# Reshaping a minibinder against endoribonuclease YbeY

Our target was endoribonuclease YbeY from an unclassified Elusimicrobiota bacterium.

Target sequence: MPIKVFNNQDKVKLNNRSVVEYLPDIEDKLCLEKDSIYNIIFVDDKKIKELNKKYRNADRTTDVLSFRYSKKDTDIFVSTETAKYNAKFYKEEFNIEILRLIIHGILHALDFTDYSKKTKEKMWNKQEQTLKCILH

Starting minibinder: MSREERARALAALLRSDPERAREFLASVSGSSSSSVTIEEYEDSVPVEAGSFFFRIFDDGGVDDLRGSTITEEELERLLEAFERRFLGR

A model of the two together, with the target as the first chain:
Amino acid sequence: MPIKVFNNQDKVKLNNRSVVEYLPDIEDKLCLEKDSIYNIIFVDDKKIKELNKKYRNADRTTDVLSFRYSKKDTDIFVSTETAKYNAKFYKEEFNIEILRLIIHGILHALDFTDYSKKTKEKMWNKQEQTLKCILH
Amino acid sequence: MSREERARALAALLRSDPERAREFLASVSGSSSSSVTIEEYEDSVPVEAGSFFFRIFDDGGVDDLRGSTITEEELERLLEAFERRFLGR
């Protein structure tokens, strides 16, 4: 399977099974290459802030960071603490927000961008269409 | 002032004087002050005002994953209004 999940944090209780059951649908909807690897790594806010500072020169928390090491190898870091806060703030279920952030991180690895209004809208539409599809 | 400098100043107002910030956000979003949410989460200030949902960071960054909450053009207008009202013209 292209998508692999690792839980490297203990700040937020995470039901790995509820995430893992949707991964095949994400792989299918996004047409991920069979020999590609997307490592989803759950971290806390402290760790993701360290990564953001080191690799993005931004000393702040964030919800998701994607690092494409090659055409076929990507690490996607997701902060469970920020995801839990986002879910509350946006009035969403936590597991849905986690899936949203995973999809978002994968879309960045597929060269979607969010630096302009047009590309941001395109990425958002793809993200939400994917999310809606896998939750049915 | 640069966009980043205006955003940092807005983040500072949101933390230091949320009542004044709420009144400002209500006016630019067309909502009531009592319906404006200003929260603090780590190095950011999440805001809900009318149809706007965004996070403004203490370093002047603005982030929004949902795409439907505040556009770049809307953010620029908000920051211009903020500058005129709170930072001089």
């Amino acid at each position: 399977m292209p998508i692999k999940v690792f839980n490297n944090q203990d700040k937020v209780k995470l039901n790995n099974r509820s995430v893992v059951e949707y991964l095949p649908d994400i792989e299918d909807k996004l047409c991920l290459e069979k020999d590609s690897i997307y490592n989803i790594i759950f971290v806390d806010d402290k760790k993701i802030k360290e990564l953001n500072k080191k690799y993005r020169n931004a000393d702040r928390t964030t919800d998701v960071l994607s690092f494409r090491y090659s055409k076929k190898d990507t690490d996607i870091f997701v902060s469970t603490e920020t995801a839990k806060y986002n879910a509350k703030f946006y009035k969403e279920e936590f597991n849905i927000e986690i899936l949203r952030l995973i999809i978002h991180g994968i879309l960045h690895a597929l060269d979607f961008t969010d630096y302009s209004k047009k590309t941001k809208e395109k990425m958002w539409n793809k993200q939400e269409q994917t999310l809606k599809c896998i939750l049915h | 002032m640069s966009r980043e400098e205006r955003a940092r100043a807005l983040a500072a107002l949101l933390r230091s004087d949320p009542e004044r910030a709420r009144e400002f956000l209500a006016s630019v979003s067309g909502s009531s002050s009592s319906s404006v949410t200003i929260e603090e989460y780590e190095d950011s200030v999440p805001v809900e005002a009318g149809s706007f949902f965004f996070r403004i960071f203490d370093d002047g960054g603005v982030d929004d994953l949902r795409g439907s909450t505040i556009t770049e053009e809307e953010l620029e207008r908000l920051l211009e209004a903020f500058e005129r009202r709170f930072l001089g013209r």

Every structure and binding outcome here was estimated by computation, and none has been measured.

## Around target Y85, F89 and Y90

We began with E39M+E40P, in the binder's first strand. E39 hydrogen-bonded to target Y85 and lay against target F89, while E40 had no lasting contact. Predicted engagement improved over the start, making this variant the incumbent, the design to beat. M39 packed against target Y85, K88 and F89, with a backbone hydrogen bond to Y85, and P40 grazed Y85. Methionine probably suited this aromatic surface better than a carboxylate, though the two changes shared the credit.

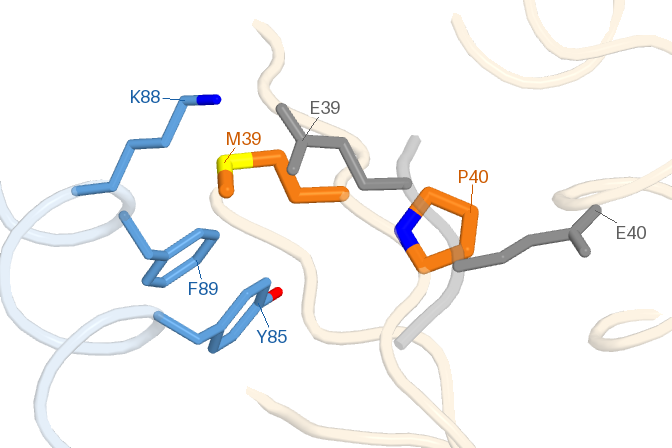
E39M+E40P beside target Y85, K88 and F89, with old side chains gray, new ones orange and target residues blue. Dashes in these pictures mark polar contacts in a single prediction; the text counts only contacts that most of the models share.

Next came D64Q+L65M. D64, in the fourth strand, formed a salt bridge with target K120, and loop residue L65 rested on target F89. Modelled binding was enhanced, and we kept both changes. Q64 gave up the bridge, but M65 reached target Y90 as well as F89, and binder F53 also met F89. Broader aromatic packing may have outweighed the lost charge pair.

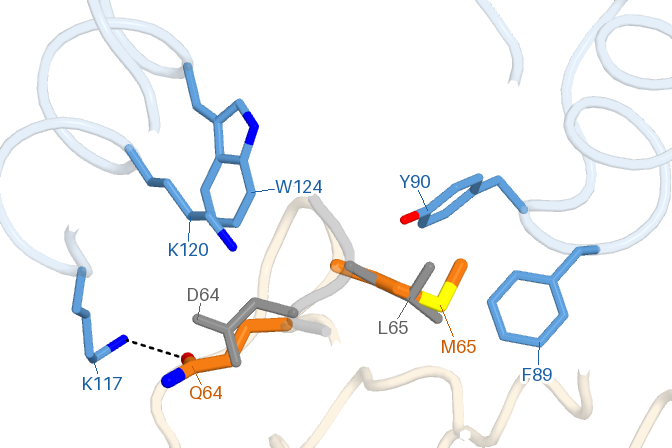
D64Q+L65M near target F89, Y90, K117, K120 and W124.

## The binder's loops

E42Y+V45A altered a loop glutamate that touched target T61 near the like-charged target D45, and a second-strand valine outside the interface. The pair was expected to weaken binding greatly, so the incumbent stayed. No reliable complex emerged to explain why, though the valine may have supported the binder's own sheet.

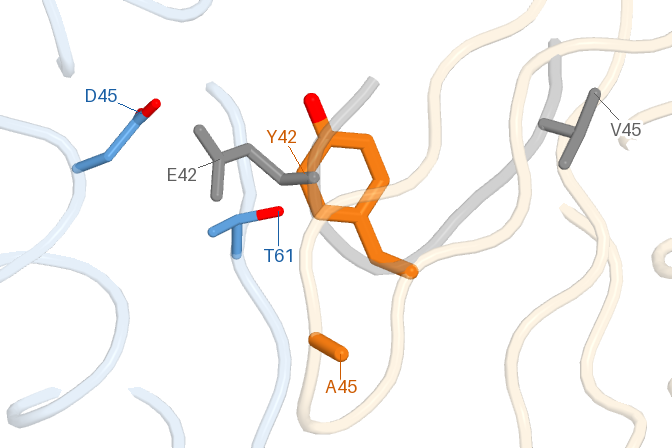
E42Y+V45A overlaid on the earlier pose, with target D45 and T61.

E42R+D59E+R66A+G67T revisited position 42 and altered three more loop residues. Binder D59 paired with target R60, and G67 brushed target W124. R66 bridged target E92 and E97, packed against Y90, R100 and W124, and hydrogen-bonded to Y90 through its backbone. With these changes, the binder was predicted to fall far short of the incumbent. Its placement became uncertain. Alanine could replace neither the charge nor the reach of R66, a plausible cause among several.

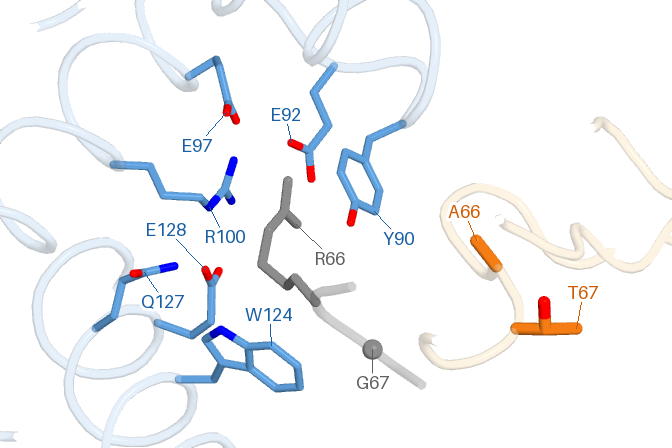
R66A+G67T overlaid on the earlier pose, near target Y90, E92, E97, R100 and W124.

In E48D+R55Y+D59W+M65T, strand residue E48 had skimmed target F89 and K91, and R55 had no regular partner. Binder D59 held target R60, while M65 covered target F89 and Y90. Predicted engagement dropped sharply, and we discarded the variant. The model found no convincing arrangement; removing an acid and shortening the methionine may have undermined two separate patches.

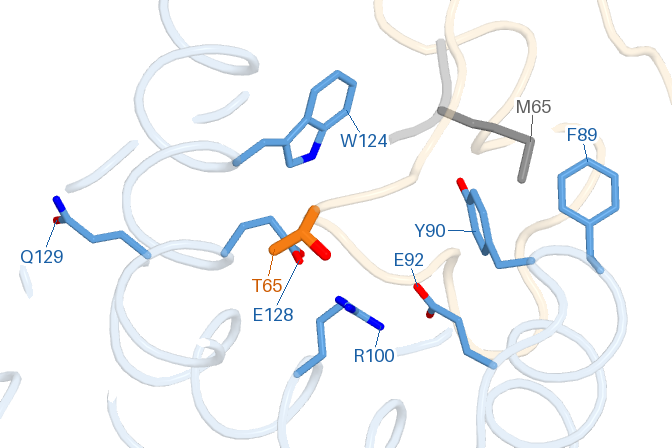
M65T overlaid on the earlier pose, near target F89, Y90 and W124.

S31V changed a single loop residue that made no sustained contact with the target. Computed binding was enhanced, and this became the incumbent. The valine stayed clear of the target too, so the contacts did not explain the gain.

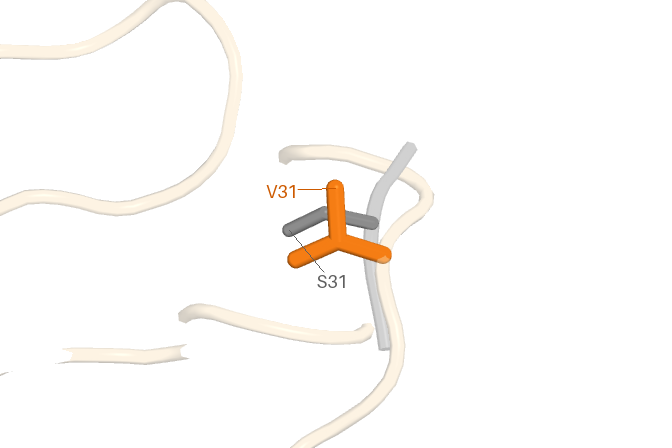
S31V, with no target residue near enough to draw.

## The strands facing target D45 and Y85

A9E+M39F+Y41G+F53R combined a helix position away from the interface with three strand contacts. M39 lay on target Y85, K88 and F89, and F53 on target F89 and Y90. Y41 packed against target D45, T82 and Y85, hydrogen-bonding to D45 and the E81 backbone. We obtained a prediction of much weaker binding and kept the incumbent. The pose was unreliable, but glycine would have erased all the side-chain contacts at 41 and might have loosened the strand.

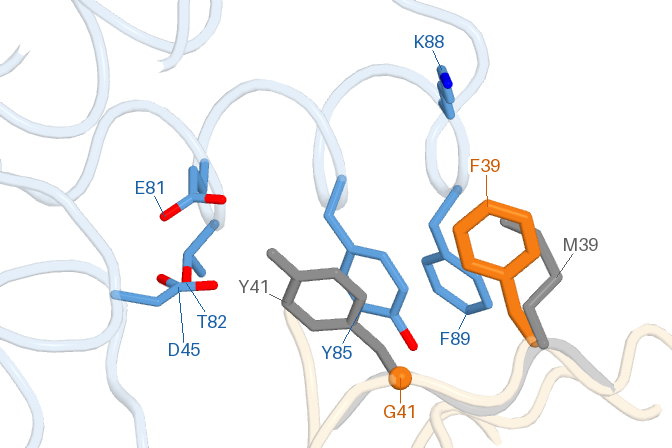
M39F+Y41G beside target D45, E81, T82, Y85, K88 and F89.

Y41D+P46E+F53R+F57Y replaced the same Y41 and F53, along with P46, which sat on target Y85 and F89, and F57, which leaned on target R60. Carrying this set, the binder was expected to trail the incumbent badly, and it was dropped. It had no dependable docking position. Acids facing target D45 and an aromatic patch seemed poor matches, although no change was isolated.

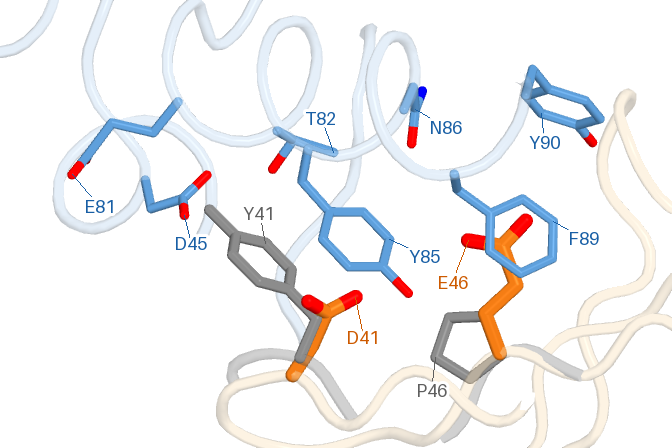
Y41D+P46E overlaid on the earlier pose, with target D45, T82, Y85 and F89.

Y41H+E42Y exchanged the tyrosine bonded to target D45 and E81 and the glutamate beside target T61. The predicted effect on engagement was a clear reduction, leaving the incumbent in place. H41 retained only packing on target Y85, while Y42 lay against target D45 and T61. Binder D43 regained a salt bridge with target K49, but the missing hydrogen bonds at 41 may have mattered more.

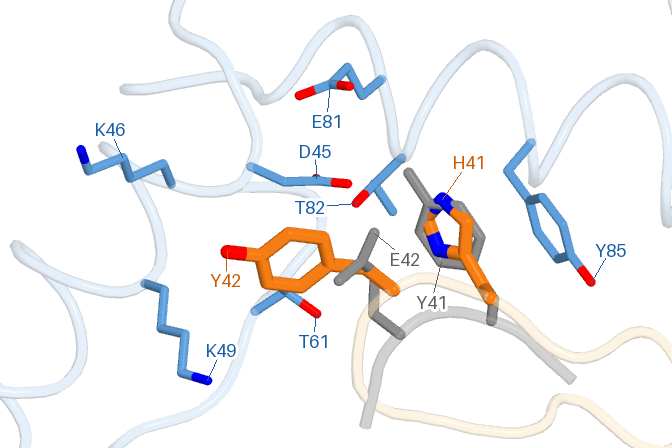
Y41H+E42Y near target D45, K49, T61, T82 and Y85.

V47F+R66E changed a strand valine that just reached target F89, and the arginine bridging target E92 and E97. Modelled binding was greatly diminished, so neither change was kept. No trustworthy complex formed. Reversing the charge beside two glutamates was the likelier culprit, though the bulkier F47 could have contributed.

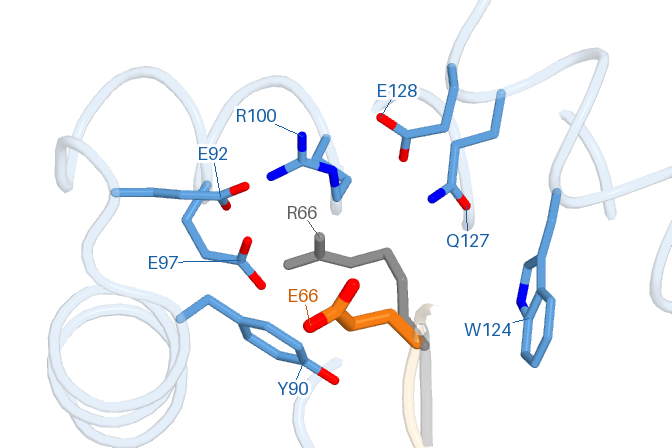
R66E overlaid on the earlier pose, near target Y90, E92, E97, R100 and E128.

Y41H+P46L+F53K+G61V touched all four strands. Y41 bonded to target D45 and E81, P46 rested on target Y85 and F89, F53 covered target F89 and Y90, and G61 scarcely met target R60. The combination was expected to improve binding, and it became the incumbent. This time H41 hydrogen-bonded to target D45 and T82 while packing on Y85. L46 and E48 met target F89, V61 packed against target R60, and D43 bridged target K49, whereas K53 left the interface. Histidine's value apparently depended on its neighbors, and the gain belonged to the set.

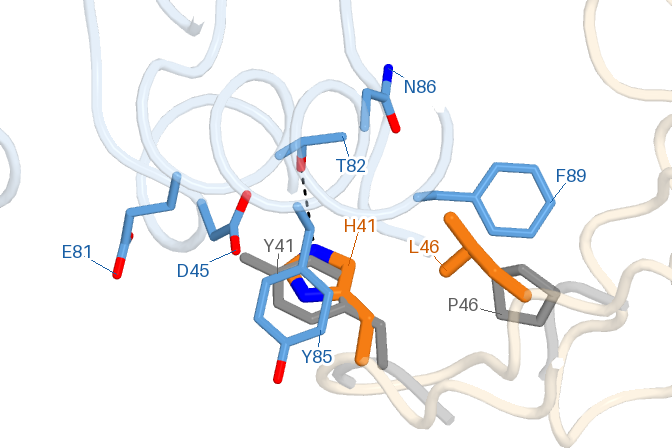
Y41H+P46L beside target D45, T82, Y85 and F89.

H41D then altered only that histidine, with its links to target D45, T82 and Y85. With aspartate there, the binder was predicted to underperform the incumbent by a wide margin, and we kept histidine. No credible pose remained. Aspartate probably repelled target D45 while offering no ring to pack against Y85.

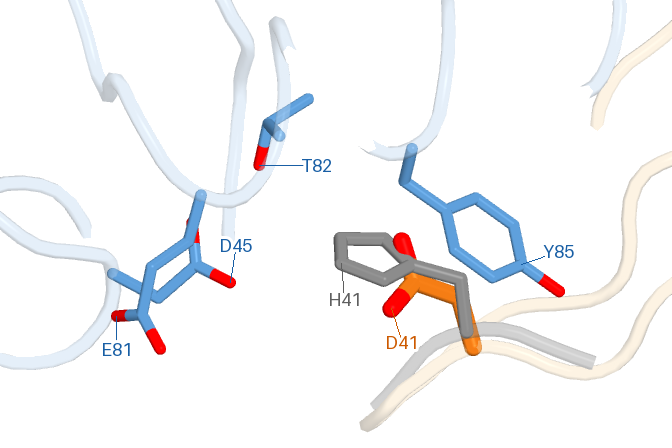
H41D near target D45, E81, T82 and Y85.

E42Y+E74D replaced the glutamate near target D45 and T61, plus a helix residue with no target partner. Predicted engagement was comparable to that of the incumbent, which stayed. Y42 packed against target D45 and T61, while binder R66 lost a salt bridge it had formed with target E128. Tyrosine was therefore tolerated here, casting suspicion on its earlier companions, V45A and Y41H, although the backgrounds differed.

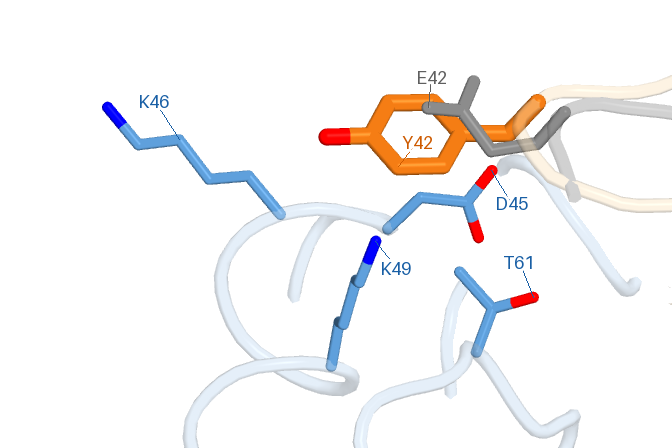
E42Y beside target D45, K46, K49 and T61.

In S29A+M39F+P40E+G88S, the first and last positions lay off the interface. M39 covered target Y85, K88 and F89, and the P40 backbone now hydrogen-bonded to Y85. Computed binding was plainly diminished, and we set the variant aside. F39 kept target K88 and F89 but lost Y85, E40 barely reached Y85, and binder D43 lost its bridge to target K49. A looser hold on Y85 offered one explanation.

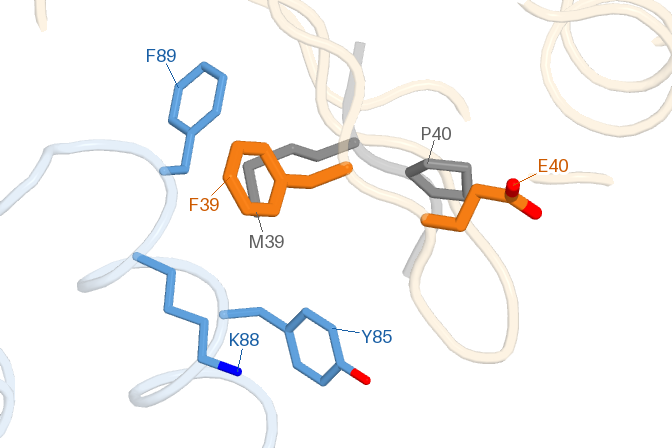
M39F+P40E against target Y85, K88 and F89.

## The edges near target Y90 and R60

V47I+V61Q+M65Y+G67A involved light contacts from V47 to target F89 and from G67 to target W124, and firmer ones from V61 to target R60 and from M65 to target F89 and Y90. These changes were expected to weaken binding severely and were not retained. I47 and Q61 kept the old contacts, and A67 packed on W124. However, Y65 turned to target D63 and H104, and binder R66 lost its bonds to target Y90, E92 and E128. The larger ring may have pulled this loop out of position.

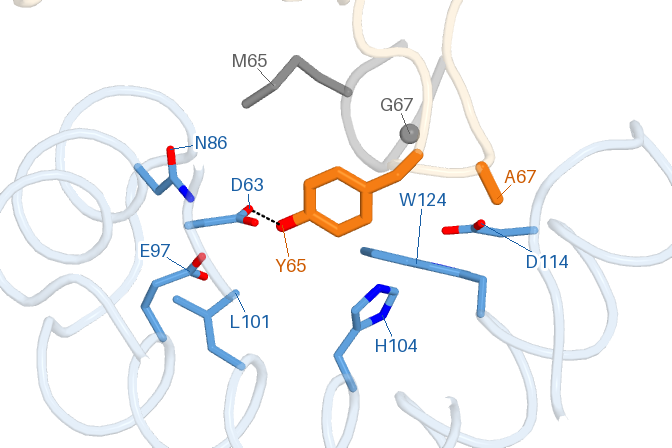
M65Y+G67A near target D63, E97, H104 and W124, with the old binder overlaid on the new pose.

F57P+D59E changed two binder residues that held target R60, one by packing and the other also by a salt bridge. With both included, the binder was predicted to lag far behind the incumbent, which stood. Its position could not be established. Since glutamate preserved the charge, proline disrupting the third strand was a reasonable suspect, but D59E was never tested alone.

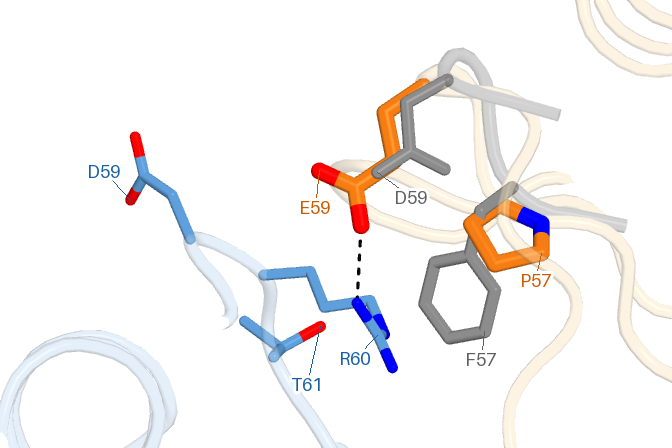
F57P+D59E beside target D59, R60 and T61.

S44A altered a second-strand serine with no persistent target contact. Predicted engagement was essentially unchanged, and we retained the serine. Alanine found no partner either, suggesting that the hydroxyl mattered little.

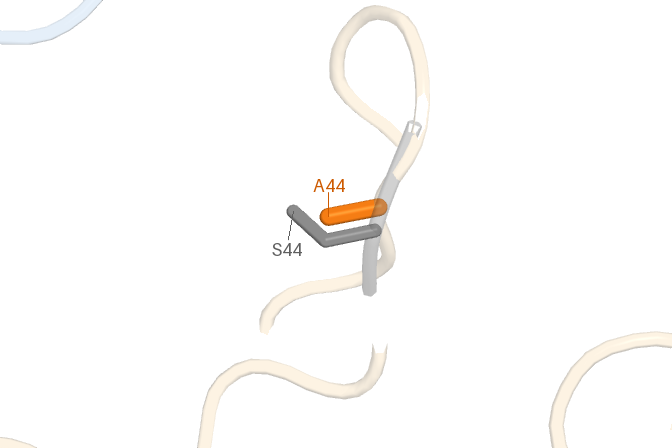
S44A, with no target residue close enough to show.

## What the target asked of a binder

The best design overall carried S31V+E39M+E40P+Y41H+P46L+F53K+G61V+D64Q+L65M. It was predicted to bind far better than the start, with a confidently modelled interface.

Final minibinder: MSREERARALAALLRSDPERAREFLASVSGVSSSSVTIMPHEDSVLVEAGSFKFRIFDDGVVDQMRGSTITEEELERLLEAFERRFLGR

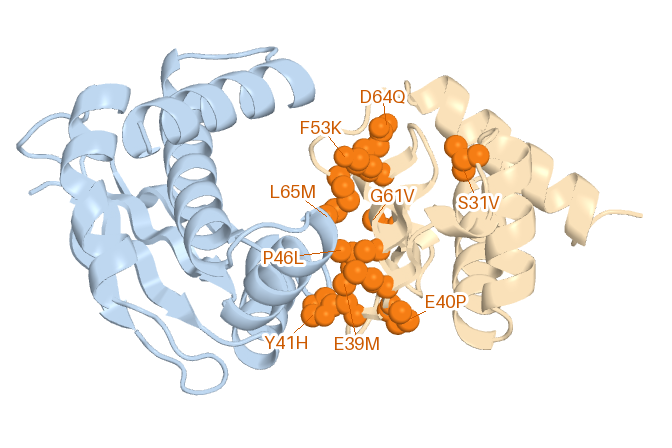
The final complex, with the target pale blue, the binder pale orange and side chains differing from the start as orange spheres.

The predictions favored nonpolar cover for target Y85, F89 and Y90, supplied by binder M39, L46 and M65, with the P40 backbone bonded to Y85. Flexible methionines fared better at 39 and 65 than aromatic replacements, though always alongside other changes. At binder position 41, they favored a ring able to donate a hydrogen bond to target D45, either tyrosine or, with suitable neighbors, histidine.

Complementary charges surrounded that center. Binder R66 met target E92, E97 and E128, binder D43 paired with target K49, and binder D59 held target R60, helped by packing from F57 and V61. Positions 42 and 44 allowed some freedom.

The clearest thing to avoid was aspartate at 41, which alone caused a large predicted loss. On the less certain evidence of combined changes, the predictions also argued against removing the positive charge at 66, replacing the aspartate at 59, or putting glycine at 41 or proline at 57.